# Designing a minibinder against SarZ

The target was SarZ, a helix-turn-helix transcriptional regulator from Actinomycetes.

Target sequence: MQTRNDPLALESQICFALAVASRGVISAYRSVLEPINLTHPQYLVMLALWQHERLPVRKIAELLRLEAATVSPLIKRLEALDYVEKRRSSHDERIVEVSLTETGAKLRKTAEAIPGQMMAKLDMGEADLCELHSTMTRLIEAVDASHAQQQESSAQA

Its site was a largely helical surface that mixed nonpolar and charged side chains. The starting binder had 67 residues, folded as two helices joined by a loop.

Starting sequence: HMSRKERIEEMLEILDKIQQELREELEELEESAPDGPSPSYYEKQFIIMQKLLFIQEMKEFLRELLQ

The predicted pose of the binder on its target:
Amino acid sequence: MQTRNDPLALESQICFALAVASRGVISAYRSVLEPINLTHPQYLVMLALWQHERLPVRKIAELLRLEAATVSPLIKRLEALDYVEKRRSSHDERIVEVSLTETGAKLRKTAEAIPGQMMAKLDMGEADLCELHSTMTRLIEAVDASHAQQQESSAQA
Amino acid sequence: HMSRKERIEEMLEILDKIQQELREELEELEESAPDGPSPSYYEKQFIIMQKLLFIQEMKEFLRELLQ
Repeated sequence: MQTRNDPLALESQICFALAVASRGVISAYRSVLEPINLTHPQYLVMLALWQHERLPVRKIAELLRLEAATVSPLIKRLEALDYVEKRRSSHDERIVEVSLTETGAKLRKTAEAIPGQMMAKLDMGEADLCELHSTMTRLIEAVDASHAQQQESSAQA
Repeated sequence: HMSRKERIEEMLEILDKIQQELREELEELEESAPDGPSPSYYEKQFIIMQKLLFIQEMKEFLRELLQ
């Protein structure tokens, strides 16, 4: 049994906690998303569209930190579910934008219950989630800054 | 002998091939998915997505080494 103050204790390692939490949270979403026929990454696409209403595939990919080619199959599935549709841009007919159908737009009201369902499932309140989100945002920013520094000091053979 | 840059570029080409195969697998999964709830569909999609994310991150790291 390791001591509470051991800096190398497994339970004290932030990298381990993030890996476990990420897998666990995504897995927990399955039961609350299943009734609306969404997987977790499809739900993220819907979140982007509920917020912005219409986006090119590349902008959806940017928001999700995915490549456009990875997002395309997810969008095809959402189109098959009649949650989204593809339309040509009014500015350039070569650009295809993804927008909500009437069904997909109405689904937002059902989805508004999901955060509360997750809070109850994980026994976490709004204050806990707000603090967690702030901390994660700072961590993401720190990681992004660290990658920029590594580019400056890269070694080459 | 290959330079370090040439080895990194070869790794990127291998990752591109694996990534394309995974994207094709994802497309097939999404096209064949049932209209109702399916735990196996969610699990299969989750695994494919995790692999694609890892490859994307590996490619970004390798590209940074070339700069």

The binder's first helix lay along target residues E67 to R77, while its second reached from target R30 past T39 and P41 to L66. All structures and binding changes described here were computed, not observed in experiments. Each design was compared with its parent, the best design up to that point.

Design 1. The E43D variant was predicted to bind the target about as well as the parent. Glutamate at this second-helix position formed a salt bridge with target R30, and the shorter aspartate still reached it. The edit was not kept.

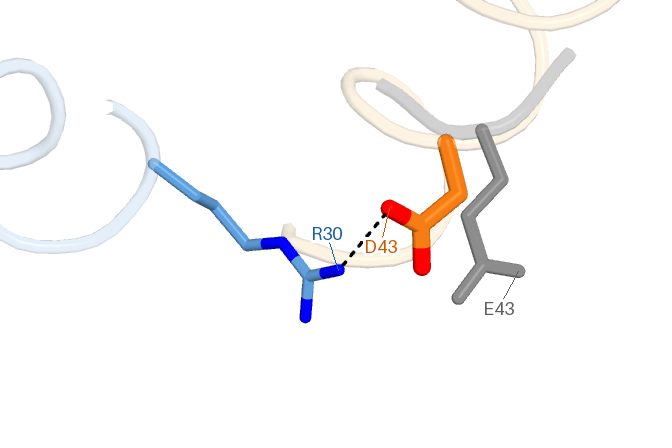
E43D beside target R30, with the old side chain gray, the new one orange and target residues blue. Each close-up shows one of several predicted models, with close polar atoms joined by dashes; only those that persist from model to model count as bonds in the text.

Design 2. With Q19A, predicted binding held. Trimming this first-helix glutamine removed a hydrogen bond to target E67, but binder K59 gained a salt bridge to the same residue and may have compensated. The parent was retained.

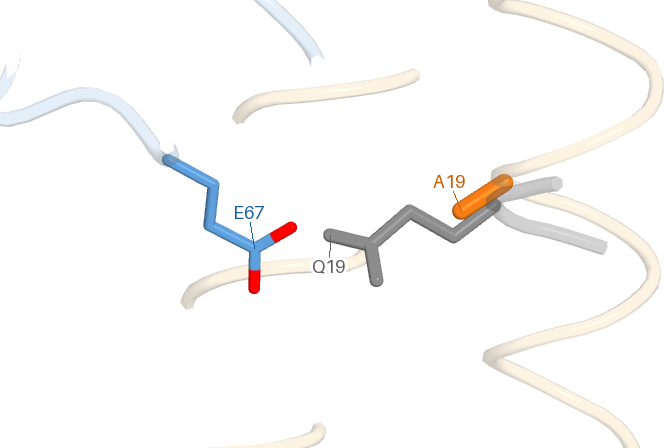
Q19A beside target E67.

Design 3. According to the model, Y42L decreased binding. The second-helix tyrosine rested against target R30, L38 and T39, whereas leucine reached only R30 and T39. The broad aromatic ring probably covered this patch better, and tyrosine stayed.

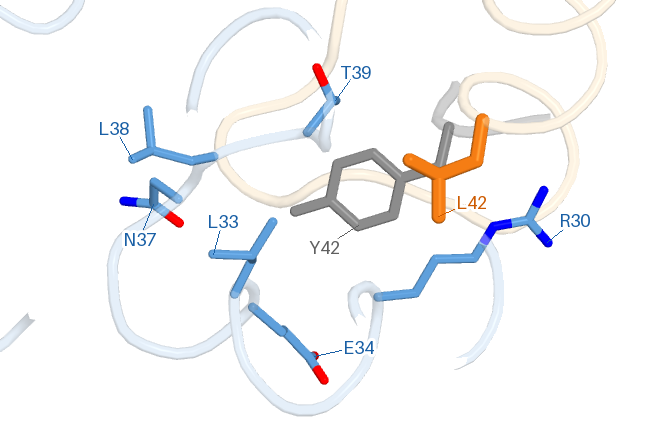
Y42L with target R30, L38, T39 and their neighbors.

Design 4. The M49A variant was expected to bind far worse. From the second helix, methionine had touched target P41, L66, T70 and L74, but the variant could not be placed reliably on the target. A lone methyl group presumably left this mostly nonpolar patch unfilled. The edit was discarded.

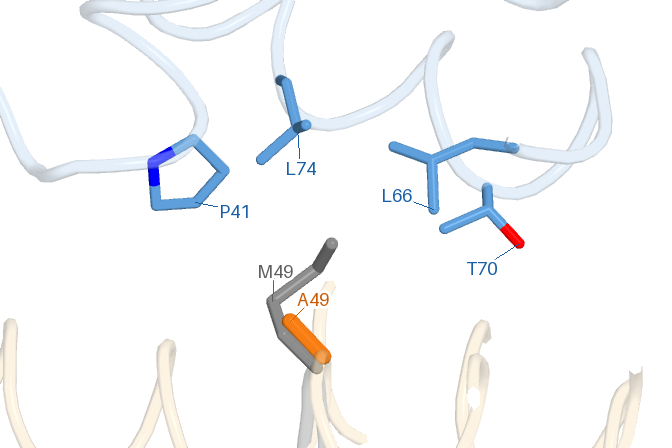
M49A laid onto the parent's pose, with target P41, L66, T70 and L74.

Design 5. With Q19T+L52R, computed binding worsened sharply, and the pair was dropped. Binder Q19 had hydrogen-bonded to target E67, and L52 on the second helix had lain against target T70. No dependable arrangement emerged for the variant. Since position 19 had tolerated alanine, the bulky, charged arginine was the likelier cause, although it was never tested alone.

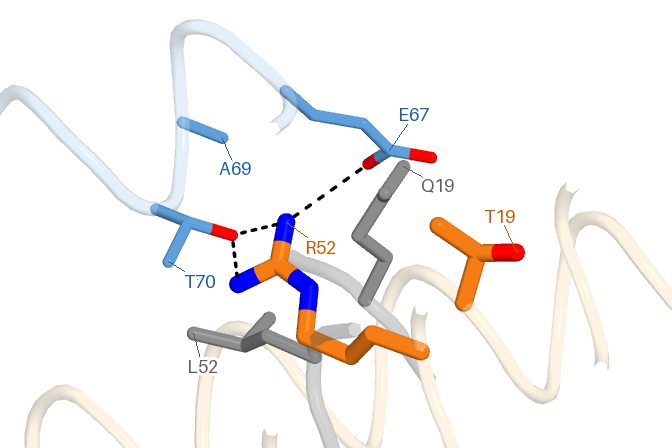
Q19T+L52R with target E67, A69 and T70.

Design 6. In the model, E30D+D35K+S40E increased binding. On the first helix, D30 gave up glutamate's contacts with target Q42 and P73 but stayed against target R77, adding a backbone hydrogen bond there. In the loop, D35 had only grazed target N37 and R77, whereas K35 made backbone-mediated hydrogen bonds with target N37 and A80. On the second helix, E40 brushed target R30, where serine had made no lasting contact.

Nearby, binder P39 engaged target R30 and E34. Better seating around the loop may have outweighed losses elsewhere, including the salt bridge from binder E27 to target K76, but no single edit could be credited. This design became the parent.

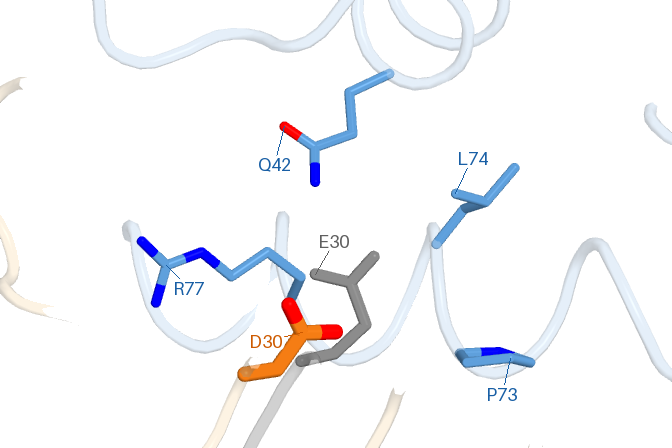
E30D with target Q42, P73, L74 and R77.

Design 7. The A33I+Y42R variant was predicted to bind worse. Loop residue 33 lost its faint contact with target R77. Tyrosine's packing on target R30 and T39 and its hydrogen bond to the R30 backbone gave way to a hydrogen bond from arginine to the target L38 backbone. Loss of the ring was a plausible cause, as in design 3, though the edits were not separated. Neither was kept.

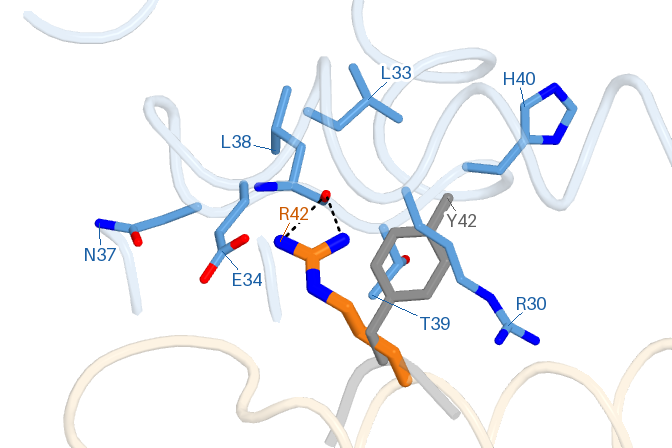
Y42R with target R30, L38, T39 and surrounding residues.

Design 8. With F54A, modelled binding improved. Neither phenylalanine nor alanine at this second-helix position touched the target consistently, and binder F46 lost its contact with target I26. The contacts did not explain the gain. F54A was carried forward.

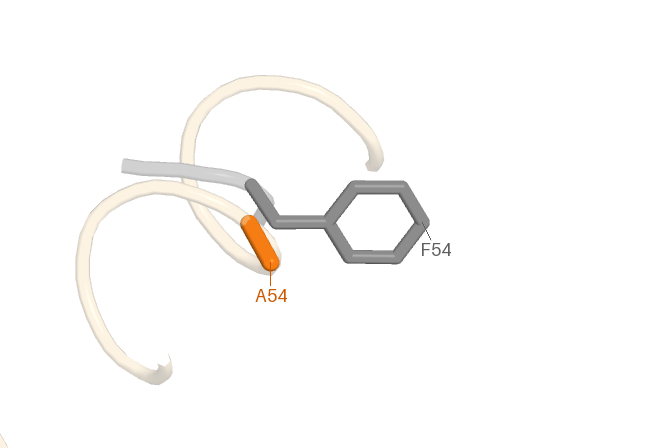
F54A, with no target residue close enough to draw.

Design 9. According to the model, E31D+Q45H increased binding. First-helix residue 31 lost a marginal contact with target K76. On the second helix, histidine preserved glutamine's packing and hydrogen bond with target T39 and added a hydrogen bond to target Q42. Binder F46 also returned to target I26. A rigid ring bridging two polar residues may have helped, but its contribution was not isolated. Both edits entered the parent.

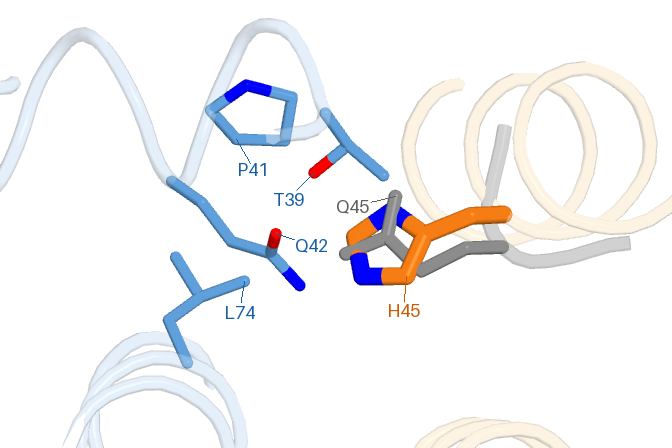
Q45H with target T39, P41, Q42 and L74.

Design 10. The R23L variant was expected to bind better. Arginine on the first helix had formed a salt bridge with target E67 and hydrogen bonds with target T70 and the A69 backbone. Leucine kept only the packing against A69, while binder Y41 gained a hydrogen bond to target R77 and binder Y42 reached target L38. Exposed polar contacts must compete with water, so a nonpolar side chain covering alanine may have been worth more. R23L was adopted.

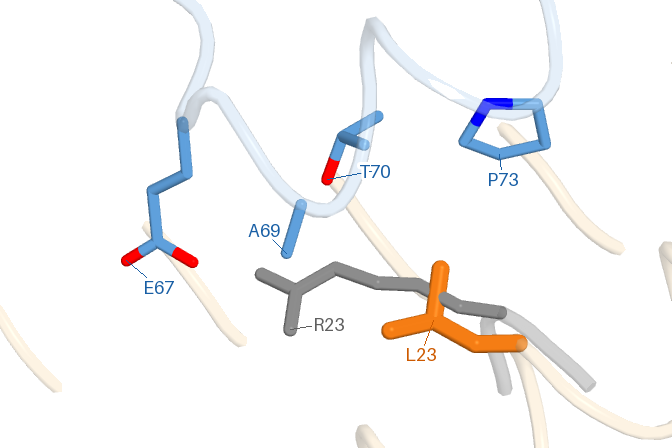
R23L with target E67, A69, T70 and P73.

Design 11. With L23H+D30E+M58E, predicted binding worsened greatly. Histidine stayed against target A69 and hydrogen-bonded to target T70, while binder E30 remained on target R77 and recovered its bond to target Q42. Second-helix residue 58 had no steady contact before or after. Replacing two nonpolar side chains may have cost more than the new bonds returned, but the contacts did not settle the cause. All three edits were discarded.

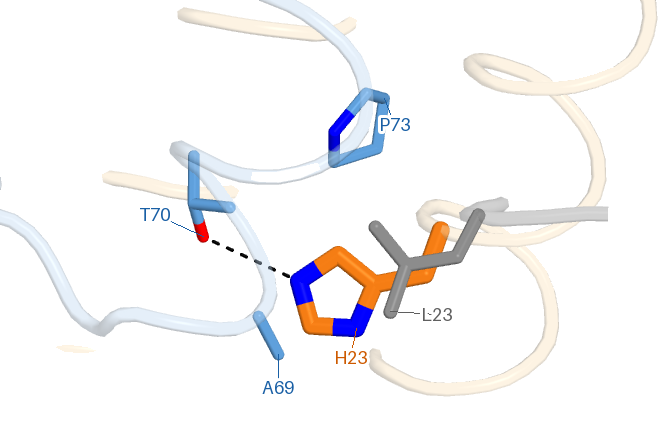
L23H with target A69, T70 and P73.

Design 12. In the model, E25Q left binding essentially unaffected. This first-helix position made no persistent target contact with either side chain, so its charge probably mattered little, although a few contacts shifted elsewhere. The parent stood.

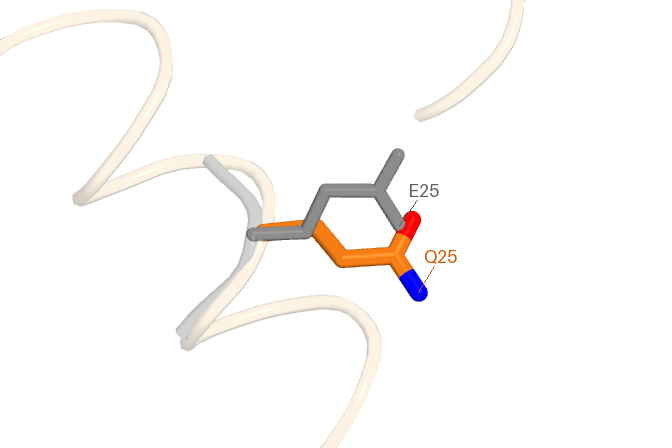
E25Q, with no target residue near enough to show.

Design 13. The L23S variant was predicted to bind far worse. Serine scarcely reached target A69, where leucine had packed, and the hydrogen bonds from binder K35 and Y41 to target N37 and R77 disappeared. This suggested that position 23 needed enough bulk to cover A69, as both arginine and leucine had. Leucine was retained.

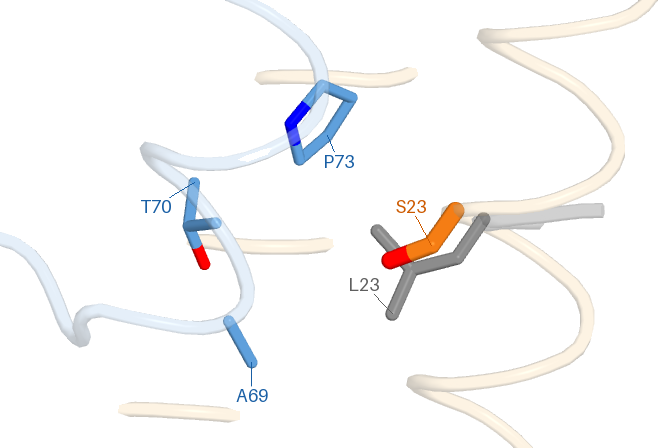
L23S with target A69, T70 and P73.

Design 14. With S38K+Y42N, computed binding fell steeply. Loop residue 38 lost a glancing contact with target E34. The parent's Y42 spanned target R30, L33, E34, L38 and T39, whereas the small, polar asparagine only brushed R30 and T39. That lost coverage was the likelier explanation, though lysine could have contributed. The pair was rejected.

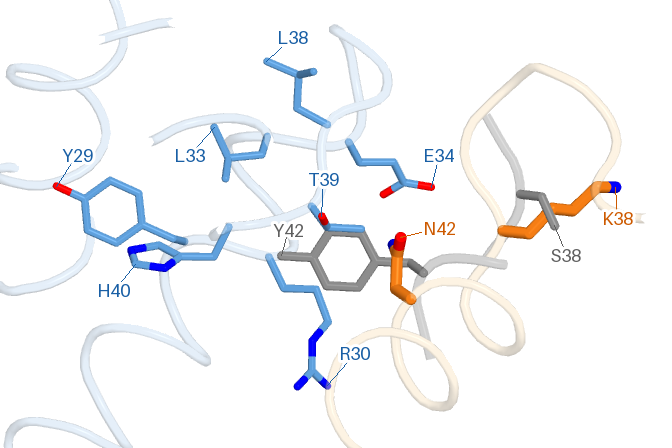
S38K+Y42N with target residues including R30, L33, E34, L38 and T39.

Design 15. According to the model, Y41E+Y42N greatly decreased binding. On the second helix, Y41 had rested on target T39 and R77 and hydrogen-bonded to target Q42 and R77. The variant had no trustworthy bound position, probably because it lacked the surface supplied by the two adjacent rings. The separate cost of Y41E remained unknown, and neither edit was kept.

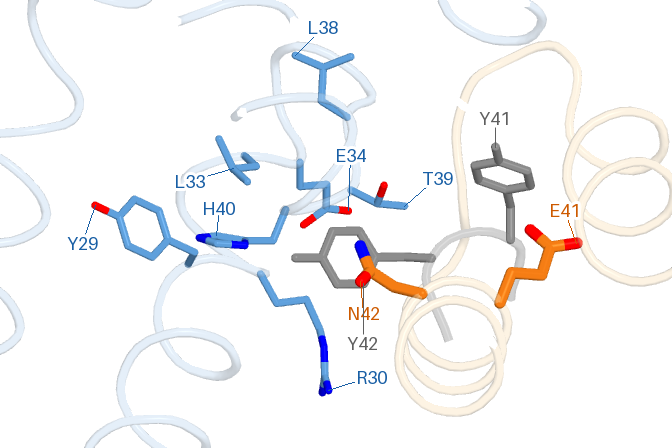
Y41E+Y42N with target residues including R30, L33, L38 and T39.

Design 16. The P39D+R63K variant was expected to bind worse. Proline at the start of the second helix had lain against target E34, with a backbone hydrogen bond to target R30. Aspartate instead brought a negative charge close to E34. Near the helix's other end, residue 63 lost a slight contact with target E67. Repulsion was a reasonable but unproven explanation, and the parent was retained.

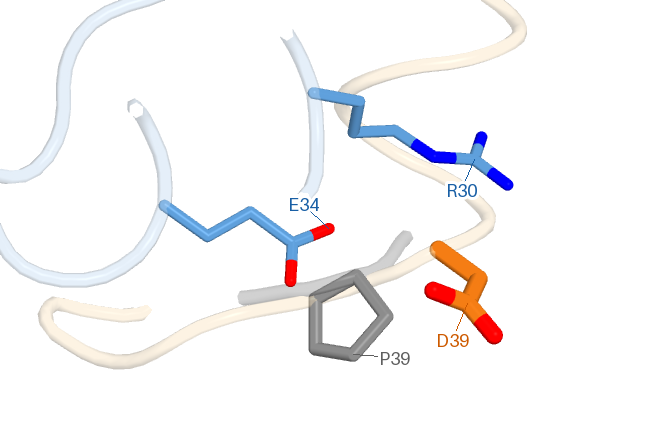
P39D with target R30 and E34.

Design 17. With E43D, now tried in the updated parent, predicted binding held. Aspartate lost glutamate's packing against target R30 but preserved the salt bridge, again suggesting that side-chain length mattered little here. The edit was not adopted.

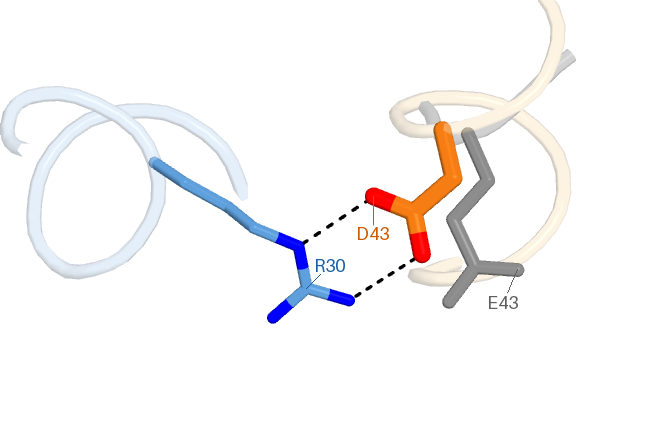
E43D beside target R30 in the updated parent.

The best design overall was design 10, which carried R23L+E30D+E31D+D35K+S40E+Q45H+F54A. It was predicted to bind far better than the starting binder, and its interface was modelled with confidence.

Final sequence: HMSRKERIEEMLEILDKIQQELLEELEELDDSAPKGPSPEYYEKHFIIMQKLLAIQEMKEFLRELLQ

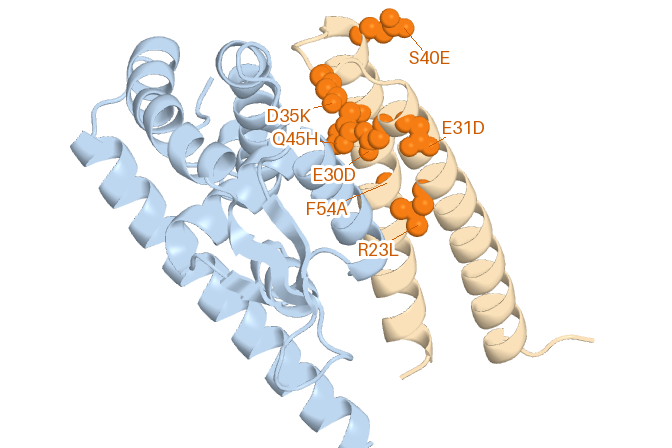
The final complex, with the target pale blue, the binder pale orange and side chains that differ from the start as orange spheres.

Against SarZ, the predictions favored an interface carried by three well-packed binder side chains: leucine at 23 over target A69, tyrosine at 42 across the target patch from R30 to T39, and methionine at 49 against target P41 and T70. Either acid served at binder position 43, opposite target R30. Binder D30, K35 and H45 accompanied predicted gains, though only alongside other edits, and alanine at 54 helped for no evident reason. Binder P39, Y41 and L52 seemed worth preserving, also on evidence from combined edits.

The predictions disfavored small side chains at binder positions 23 and 49 and loss of the ring at 42. Less certainly, they argued against arginine at 52 beside target T70 and an acid at 39 beside target E34.